Interviewer: The target is a putative Se/S carrier protein-like domain from Bacillota: MDYYLFAARSVTHAQRMERLLSDAGISAKIRRAGATITERGCGYTLEIPRRHAARAMQACRAGGVLPVKVLFVSDDGMQEVEL

The starting antibody Fv, with its heavy chain (HC) and light chain (LC) each numbered sequentially, is: VH: QVQLPESGPRLVKPSETLSLTCSVSGESVDDLIYAWTWIRQHPGKGLEWIGNIQVFGPPKYSPSLKTRLTISIDTSKNQFYLRLNSATAADTAVYYCARRYRLRVVIIGGQSRIDVWGQGTTVTVSS VL: DIVMTQSPLSLPVTPGEPASISCRSSQSLLSSDGYNDLDWYLQKPGQSPQLLIYLASNRASGVPDRFSGSGSGTYFTLKISRVEAEDVGVYYCMQDLTYPLTFGQGTKVEIK

Backbone model:
């Protein structure tokens, strides 16, 4: 199953994104980032199903709280989306 | 099955705006991993990248065209657009819309490539 | 801008024989993640281009294994081990490392 990770630099940043997603009807839980993501300066992630990712990004943009990085997870591994 | 038909006027007068639409079917233009791309091919010549747009990122334009060029996207219609102001005969070409896959390596394998092309539409700029 | 130079520009071939096309870039196409951002496209007569090879050496879905890509840095090669009549058309290399994306001039492959 393909999904995205919206990366945040702090728990506060992640909580603000989670609130914006919840207001848009998207349930996403804050998780501590894995070692690979932590090495890139991002401590927290929100897991977002592929089908919700566009709505999630729109909610973040409308709320002015953007992920530091967006990662795509698939059978091919974890790759950064170039925005 | 992803399809990218181009549409718009086939004849444009000099100094007017060249406007094309790419209608995307089989997937959504707001998918985060793709950039929606315009490429042209002048008569008897090779391929020239014009620009691309990702729905949540800034558009990217060829430096030679950027002062006249706008690429935009309408997610509600599942379309993206090309506008090239102040057309001249040098803009006569076949115009393709295309899908560009845009991912970078984090753990395994980077992937960036143009993997789906429209059938192309010829635009002639003449009086 | 990264200039892409193809050789030869015209390649008459006999079916069943091998063919080779080279592509040289004005700058290294090796990205920081260790991949060469060099793709190959084929434009068959009257058709739009189609992806053959990405990241220098990976065949796109549905591309026959007689096509292979190799190379690194500034010099890349597309090989067809046994040319078939359906392989005629114009082959383009393209760099996808940095904007603007740039293509080679094209190599026209035709049956002699």
């Amino acid at each position: 199953m393909d999904y995205y990770l919206f990366a945040a630099r702090s728990v506060t940043h992640a909580q603000r994104m989670e609130r914006l997603l919840s207001d848009a009807g998207i349930s996403a839980k804050i998780r501590r980032a894995g070692a690979t993501i932590t090495e890139r300066g991002c401590g927290y992630t929100l897991e977002i199903p592929r089908r919700h990712a566009a709505r999630a990004m729109q909610a973040c943009r409308a709320g002015g709280v953007l992920p530091v990085k967006v990662l795509f997870v698939s059978d091919d591994g974890m790759q950064e989306v170039e925005l | 099955q992803v399809q990218l038909p181009e549409s718009g006027p086939r004849l444009v007068k000099p100094s007017e705006t060249l406007s094309l639409t790419c209608s995307v079917s089989g997937e959504s233009v707001d998918d985060l991993i793709y950039a929606w791309t315009w490429i042209r091919q002048h008569p008897g010549k090779g391929l020239e990248w014009i620009g691309n747009i990702q729905v949540f990122g800034p558009p990217k334009y060829s430096p030679s065209l950027k002062t006249r060029l706008t690429i935009s996207i309408d997610t509600s219609k599942n379309q993206f657009y090309l506008r090239l102001n102040s057309a001249t005969a040098a803009d006569t070409a076949v115009y393709y819309c295309a899908r560009r896959y845009r991912l970078r390596v984090v753990i395994i394998g980077g992937q960036s490539r143009i993997d789906v092309w429209g059938q192309g539409t010829t635009v002639t700029v003449s009086s | 801008d990264i200039v892409m130079t193809q050789s030869p520009l015209s390649l008459p071939v006999t079916p069943g024989e091998p063919a080779s096309i080279s592509c040289r870039s004005s700058q290294s196409l090796l990205s920081s993640d260790g991949y060469n951002d060099l793709d190959w496209y084929l434009q068959k007569p009257g058709q739009s281009p189609q992806l053959l090879i990405y990241l220098a050496s990976n065949r796109a879905s549905g591309v026959p294994d007689r096509f292979s890509g190799s190379g690194s840095g500034t010099y890349f090669t597309l090989k067809i081990s046994r040319v078939e009549a359906e392989d005629v058309g114009v082959y383009y290399c393209m760099q996808d490392l940095t904007y603007p994306l740039t293509f080679g001039q094209g190599t026209k492959v035709e049956i002699k």

Where do they meet?

Designer: HC makes all the contacts. CDR-H1 lies against target Tyr4, Phe6, Phe72 and the helix at Arg50 to Ala54. CDR-H2 reaches Met57, Arg61 and Leu83, while CDR-H3 follows the strand from Met78 toward Glu82. Every structure and every statement about binding here is computed, not measured.

Interviewer: HC Asp30 rests against target Ala54. What does D30N do?

Designer: The candidate is less likely to bind, by the model, and has no reliable pose. Losing negative charge near the target's arginine-bearing helix may matter, though the alanine contact cannot explain it.

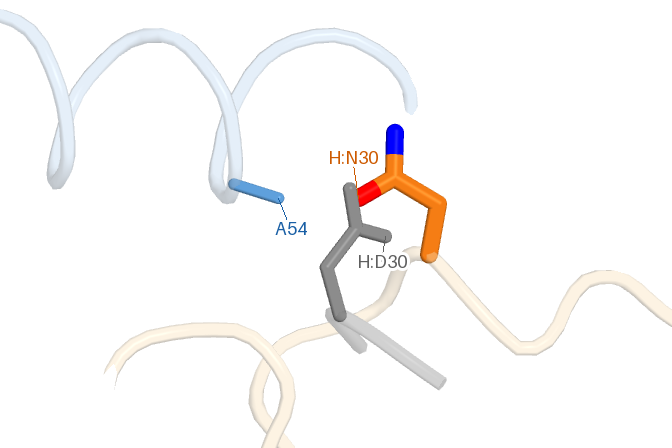
HC D30N beside target Ala54, with the old side chain gray, the new one orange and target residues blue. Only one of the repeated predictions is pictured each time, with dashes for its possible hydrogen bonds; the description keeps to bonds found in a majority of the models.

Interviewer: What about HC R104E, V106E and G109Y together? Arg104 meets target Glu80 and Glu82, Val106 touches Arg40, Gln79 and Glu80, and the Gly109 backbone hydrogen-bonds to Gln79.

Designer: Predicted binding becomes far less likely, with no trustworthy pose. The added glutamates may repel the acidic strand, but no single mutation can be blamed.

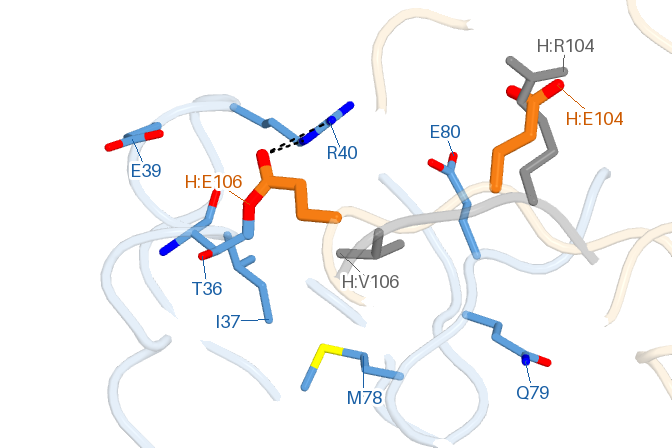
HC R104E and V106E near target Arg40, Met78, Gln79 and Glu80.

Interviewer: HC Ser28 has no steady target contact. And S28Y?

Designer: The model finds it about as likely to bind. Tyrosine finds no lasting partner either, so the position probably lies outside the interface.

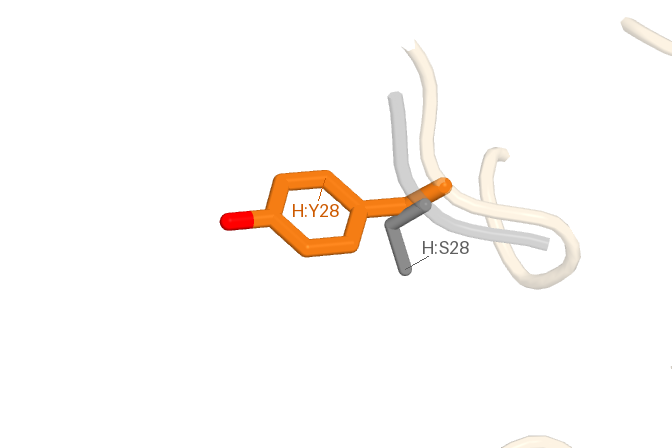
HC S28Y, with no target residue close enough to draw.

Interviewer: HC Leu103 sits against target Phe72, Gln79 and Val81. How does L103G fare?

Designer: It is more likely to bind, by the model, and becomes the baseline. Glycine only grazes the strand, but HC Tyr101 now meets Phe72, and the backbones of HC Leu32 and Ile33 hydrogen-bond to target Tyr4. Ile33 loses its packing on Tyr4, and HC Gln111 its bond to target Asp76. Removing bulk may let both loops settle better.

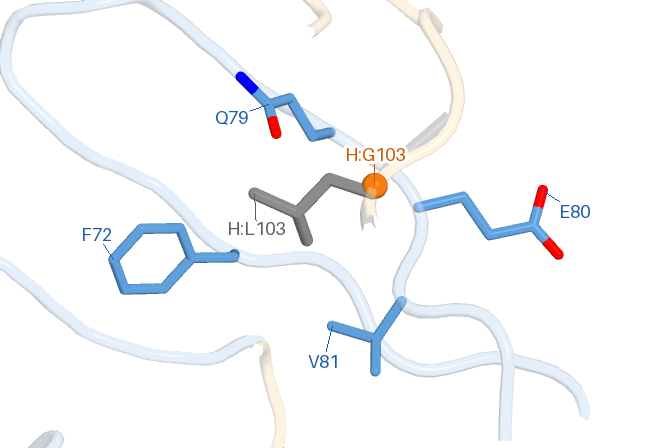
HC L103G with target Phe72, Gln79, Glu80 and Val81.

Interviewer: HC Gln111 now just brushes target Gln79. What comes of Q111L?

Designer: The predicted chance of binding is essentially unchanged. Leucine brushes Gln79 too, probably burying too little surface to matter.

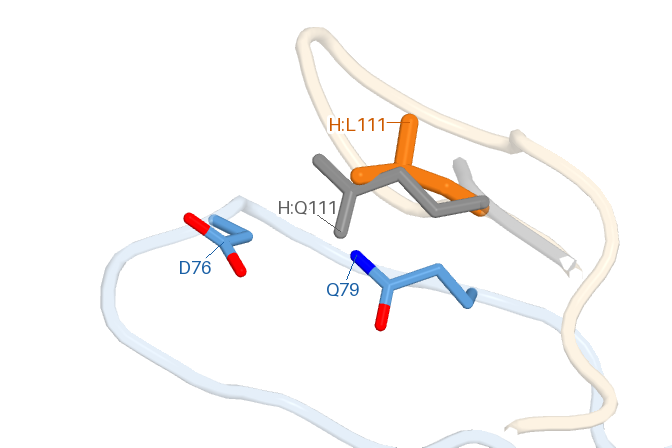
HC Q111L near target Asp76 and Gln79.

Interviewer: HC Phe56 covers target Ala54, Met57, Gln58 and Arg61. What does F56M give?

Designer: A candidate the model rates less likely to bind. Methionine keeps the other contacts but misses Ala54. HC Leu32 trades target Phe6 for Ala54, and HC Arg104 loses a salt bridge to target Glu80. A broad, rigid ring seems to cover this helix better than a flexible chain.

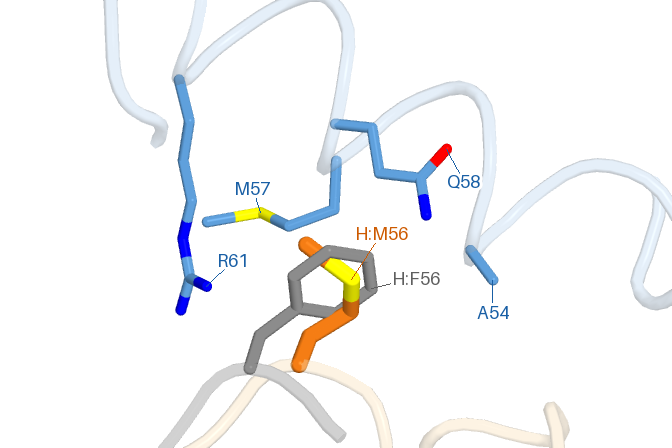
HC F56M against target Ala54, Met57, Gln58 and Arg61.

Interviewer: Back at HC Gln111, with its faint touch on target Gln79, what about Q111T?

Designer: Binding is predicted to be about as likely as before. Threonine makes the same faint contact, suggesting a tolerant position.

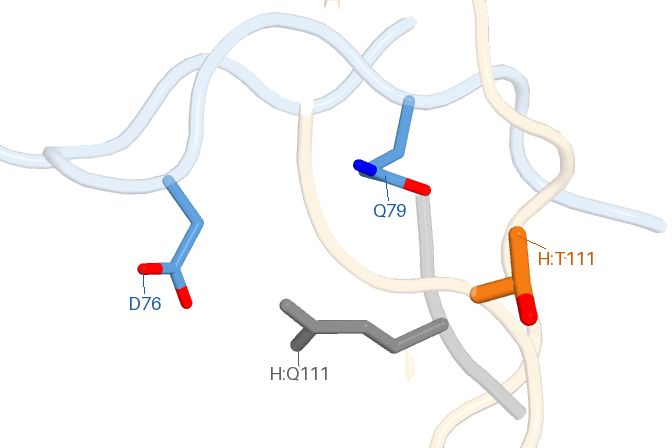
HC Q111T near target Asp76 and Gln79.

Interviewer: Take HC Y34E, V106F and I107L. Tyr34 skims target Arg50, Val106 lies along Met78 to Glu80, and Ile107 touches Thr36 and pairs backbones with Met78.

Designer: Together they are far less likely to bind, by the model, and no dependable pose emerges. Replacing two beta-branched residues could disturb strand pairing, but the effects cannot be separated from Y34E.

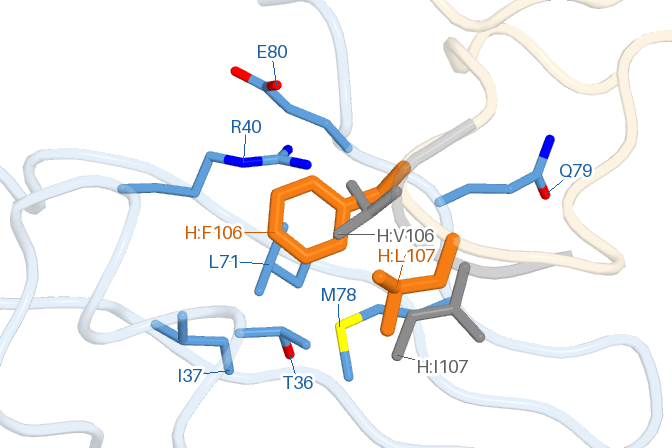
HC V106F and I107L near target Thr36, Met78, Gln79 and Glu80.

Interviewer: HC Leu32 nestles among target Tyr4, Phe6 and Ala53. What happens with L32N?

Designer: The computed likelihood of binding falls sharply, and the pose becomes uncertain. This patch is largely nonpolar, so an amide would probably give up water without finding good partners.

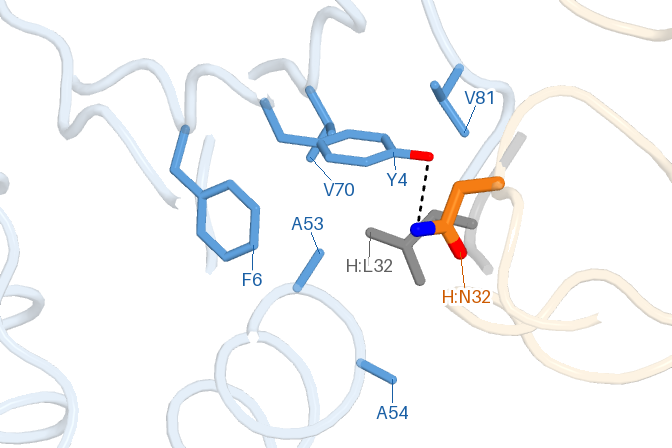
HC L32N among target Tyr4, Phe6, Ala53 and Val81.

Interviewer: HC Arg102 lies against target Glu82 and forms a salt bridge with it. And R102K?

Designer: The model makes this one more likely to bind, so it joins L103G in the baseline. Lysine keeps the bridge and adds a hydrogen bond to the Glu82 backbone, while HC Gln54 gains contact with target Leu83. The smaller charged tip may fit better here.

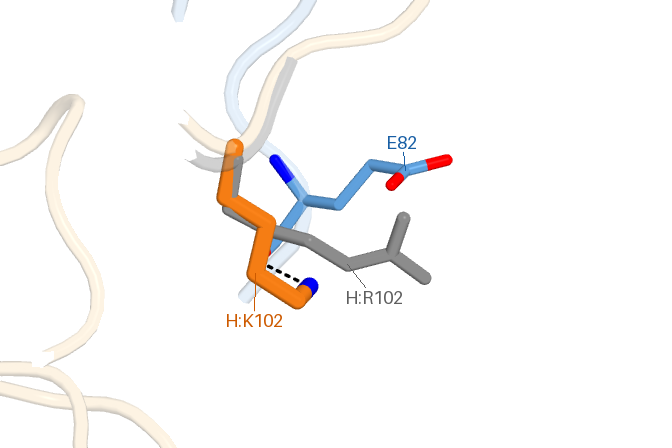
HC R102K beside target Glu82.

Interviewer: What of HC V105L, V106L and I108S? Val106 runs along target Met78 to Glu80, pairing backbones with Met78. Val105 grazes Met78 and Gln79, and Ile108 grazes Asp76 to Gln79.

Designer: The candidate is about equally likely to bind in the model, and the baseline stays. Leu106 keeps the pairing and Met78 contact, but turns toward target Thr36, Arg40 and Leu71. The other two remain peripheral. Preserved pairing may explain the tolerance, and beta-branching at 106 appears dispensable.

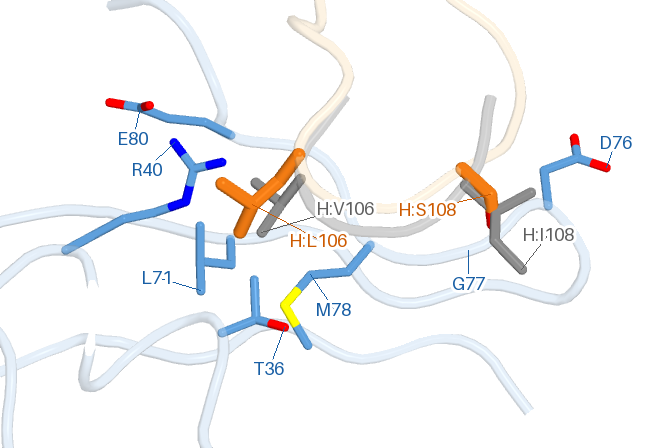
HC V106L and I108S near target Thr36, Arg40, Leu71, Asp76 and Met78.

Interviewer: HC Gly57 hardly reaches target Leu83. How about G57K?

Designer: By the model, it is less likely to bind. Lysine does lean on Leu83, but HC Gln54 loses that contact, HC Tyr34 its bond to target Arg50, and HC Tyr101 its contact with Phe72. The long, charged side chain may shift the pose.

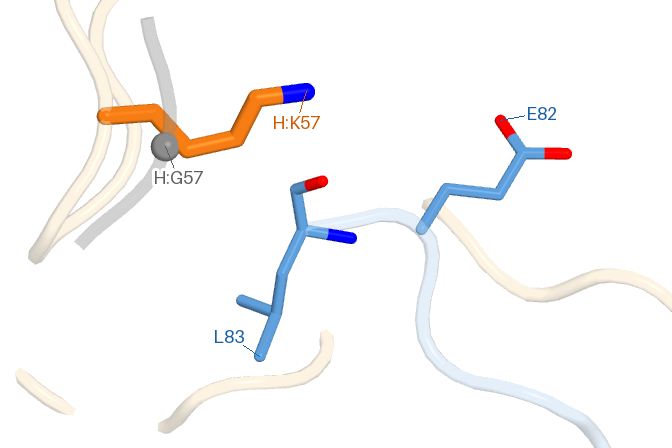
HC G57K near target Glu82 and Leu83.

Interviewer: HC Ile33 touches target Phe72 and Val81, and its backbone bonds to Tyr4. What does I33L do?

Designer: It leaves the design far less likely to bind, according to the model. Leucine keeps both nonpolar contacts and adds Gln79, yet neither it nor HC Leu32 bonds to Tyr4, and Leu32 slides off Phe6. Isoleucine's branching probably holds the loop in shape.

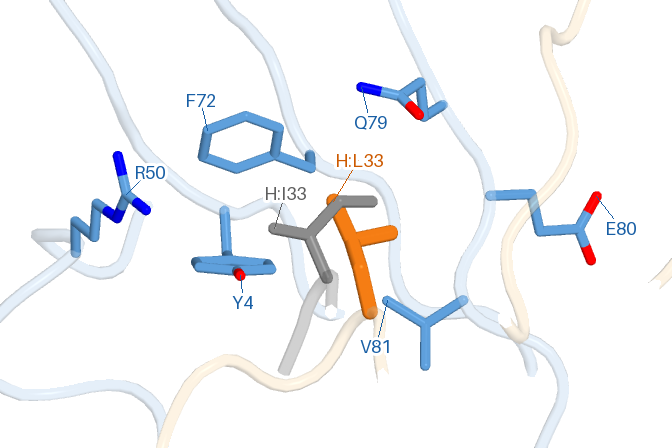
HC I33L with target Tyr4, Phe72, Gln79 and Val81.

Interviewer: HC Arg104 forms salt bridges with target Glu80 and Glu82, and pairs backbones with Glu80. And R104L?

Designer: Binding is predicted to be much less likely. The pairing survives, but both bridges go, as does the bond from HC Lys102 to the Glu82 backbone. With the earlier candidate containing R104E, this suggests positive charge matters here.

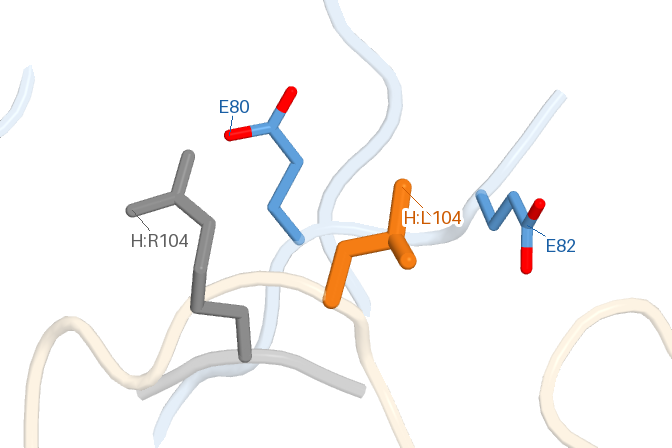
HC R104L beside target Glu80 and Glu82.

Interviewer: HC Gln54 hydrogen-bonds to the backbone of target Glu82 and touches Leu83. What follows from Q54M?

Designer: The model judges it far less likely to bind. Methionine rests on Glu82 but loses both original interactions. Despite its similar size, it has no amide, which probably leaves the target backbone without a partner.

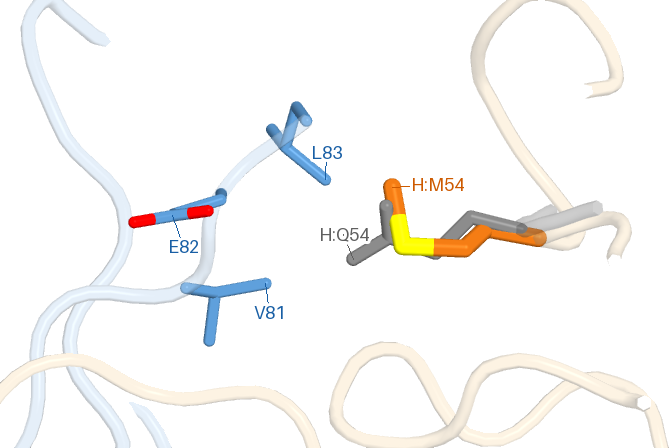
HC Q54M near target Val81, Glu82 and Leu83.

Interviewer: HC Arg113 only skims target Asp76. What about R113Y?

Designer: That candidate is far less likely to bind, by the model. Tyrosine makes no steady contact, HC Ile107 loses its pairing with target Met78, and HC Gln54 leaves Leu83. Arginine may support the loop's shape or attract the acidic strand from a distance.

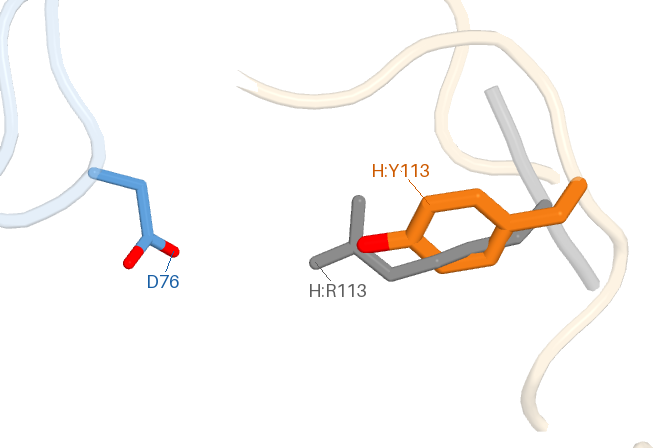
HC R113Y near target Asp76.

Interviewer: HC Ile108 lightly touches target Asp76 through Gln79. How does I108L come out?

Designer: It is predicted to be more likely to bind and enters the baseline. Leucine makes the same light contacts, and HC Arg104 comes near the like-charged target Arg40. The contacts don't explain the gain.

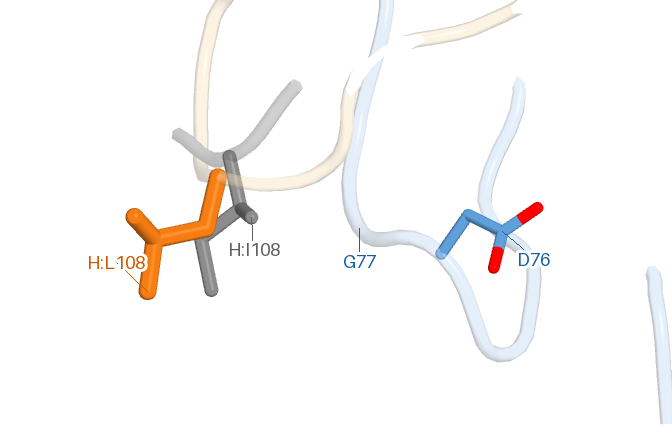
HC I108L near target Asp76 and Gly77.

Interviewer: Consider HC G57I, Y101F and Q111R. In this baseline Gly57 has no steady contact, Tyr101 meets target Phe72, and Gln111 touches Gln79 and hydrogen-bonds to Asp76.

Designer: The combination is more likely to bind, by the model, and is kept. Ile57 takes over target Leu83 from HC Gln54, Phe101 touches Phe72 and Gln79, and the HC Leu108 backbone bonds to Gln79. Arg111 has no steady contact. Added nonpolar packing may help, but no mutation can be credited alone.

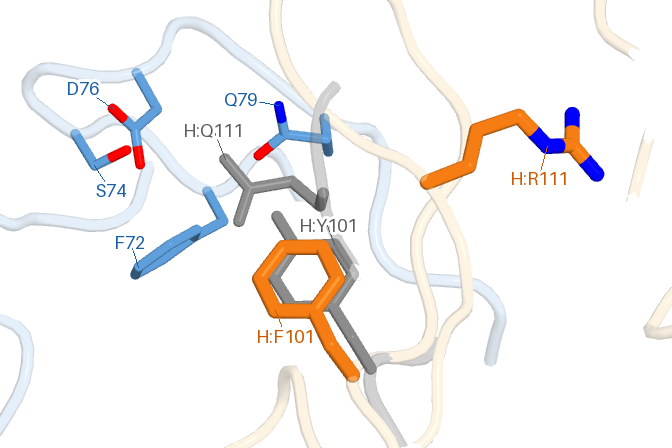
HC Y101F and Q111R near target Phe72, Asp76 and Gln79.

Interviewer: Which design comes out best overall?

Designer: That one, with HC G57I, Y101F, R102K, L103G, I108L and Q111R, and LC unchanged. The model gives it a confident interface and rates it far more likely to bind than the start. Its sequence is: VH: QVQLPESGPRLVKPSETLSLTCSVSGESVDDLIYAWTWIRQHPGKGLEWIGNIQVFIPPKYSPSLKTRLTISIDTSKNQFYLRLNSATAADTAVYYCARRFKGRVVILGGRSRIDVWGQGTTVTVSS VL: DIVMTQSPLSLPVTPGEPASISCRSSQSLLSSDGYNDLDWYLQKPGQSPQLLIYLASNRASGVPDRFSGSGSGTYFTLKISRVEAEDVGVYYCMQDLTYPLTFGQGTKVEIK

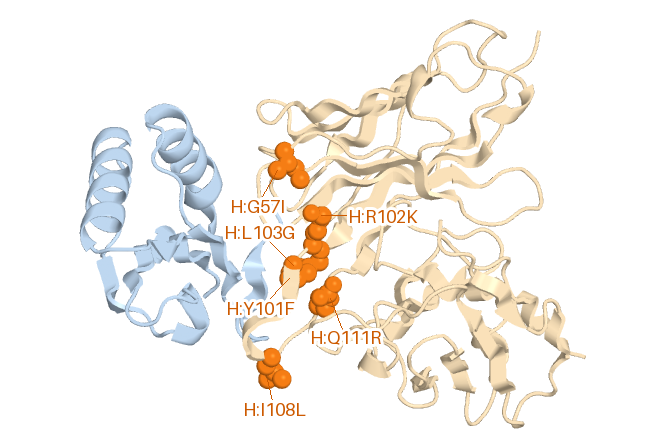
The final complex, target pale blue and binder pale orange, with side chains that differ from the start as orange spheres.

Interviewer: So what does this target want from a binder?

Designer: The predictions favor nonpolar side chains fitted closely to the target: HC Leu32 by Tyr4 and Phe6, Ile33 by Phe72 and Val81, and aromatic rings at HC 56, on the helix, and HC 101, by Phe72. Around target Glu80 and Glu82, they favor HC Lys102, Arg104 and the amide of Gln54, with glycine at HC 103 and HC 106 to 108 pairing backbones with target Met78. They also favor keeping HC Asp30 and Arg113 and choosing Leu108, despite sparse contacts. They argue against a polar residue at HC 32, leucine at HC 33, lysine at HC 57, and giving up positive charge or backbone hydrogen bonds along the acidic strand.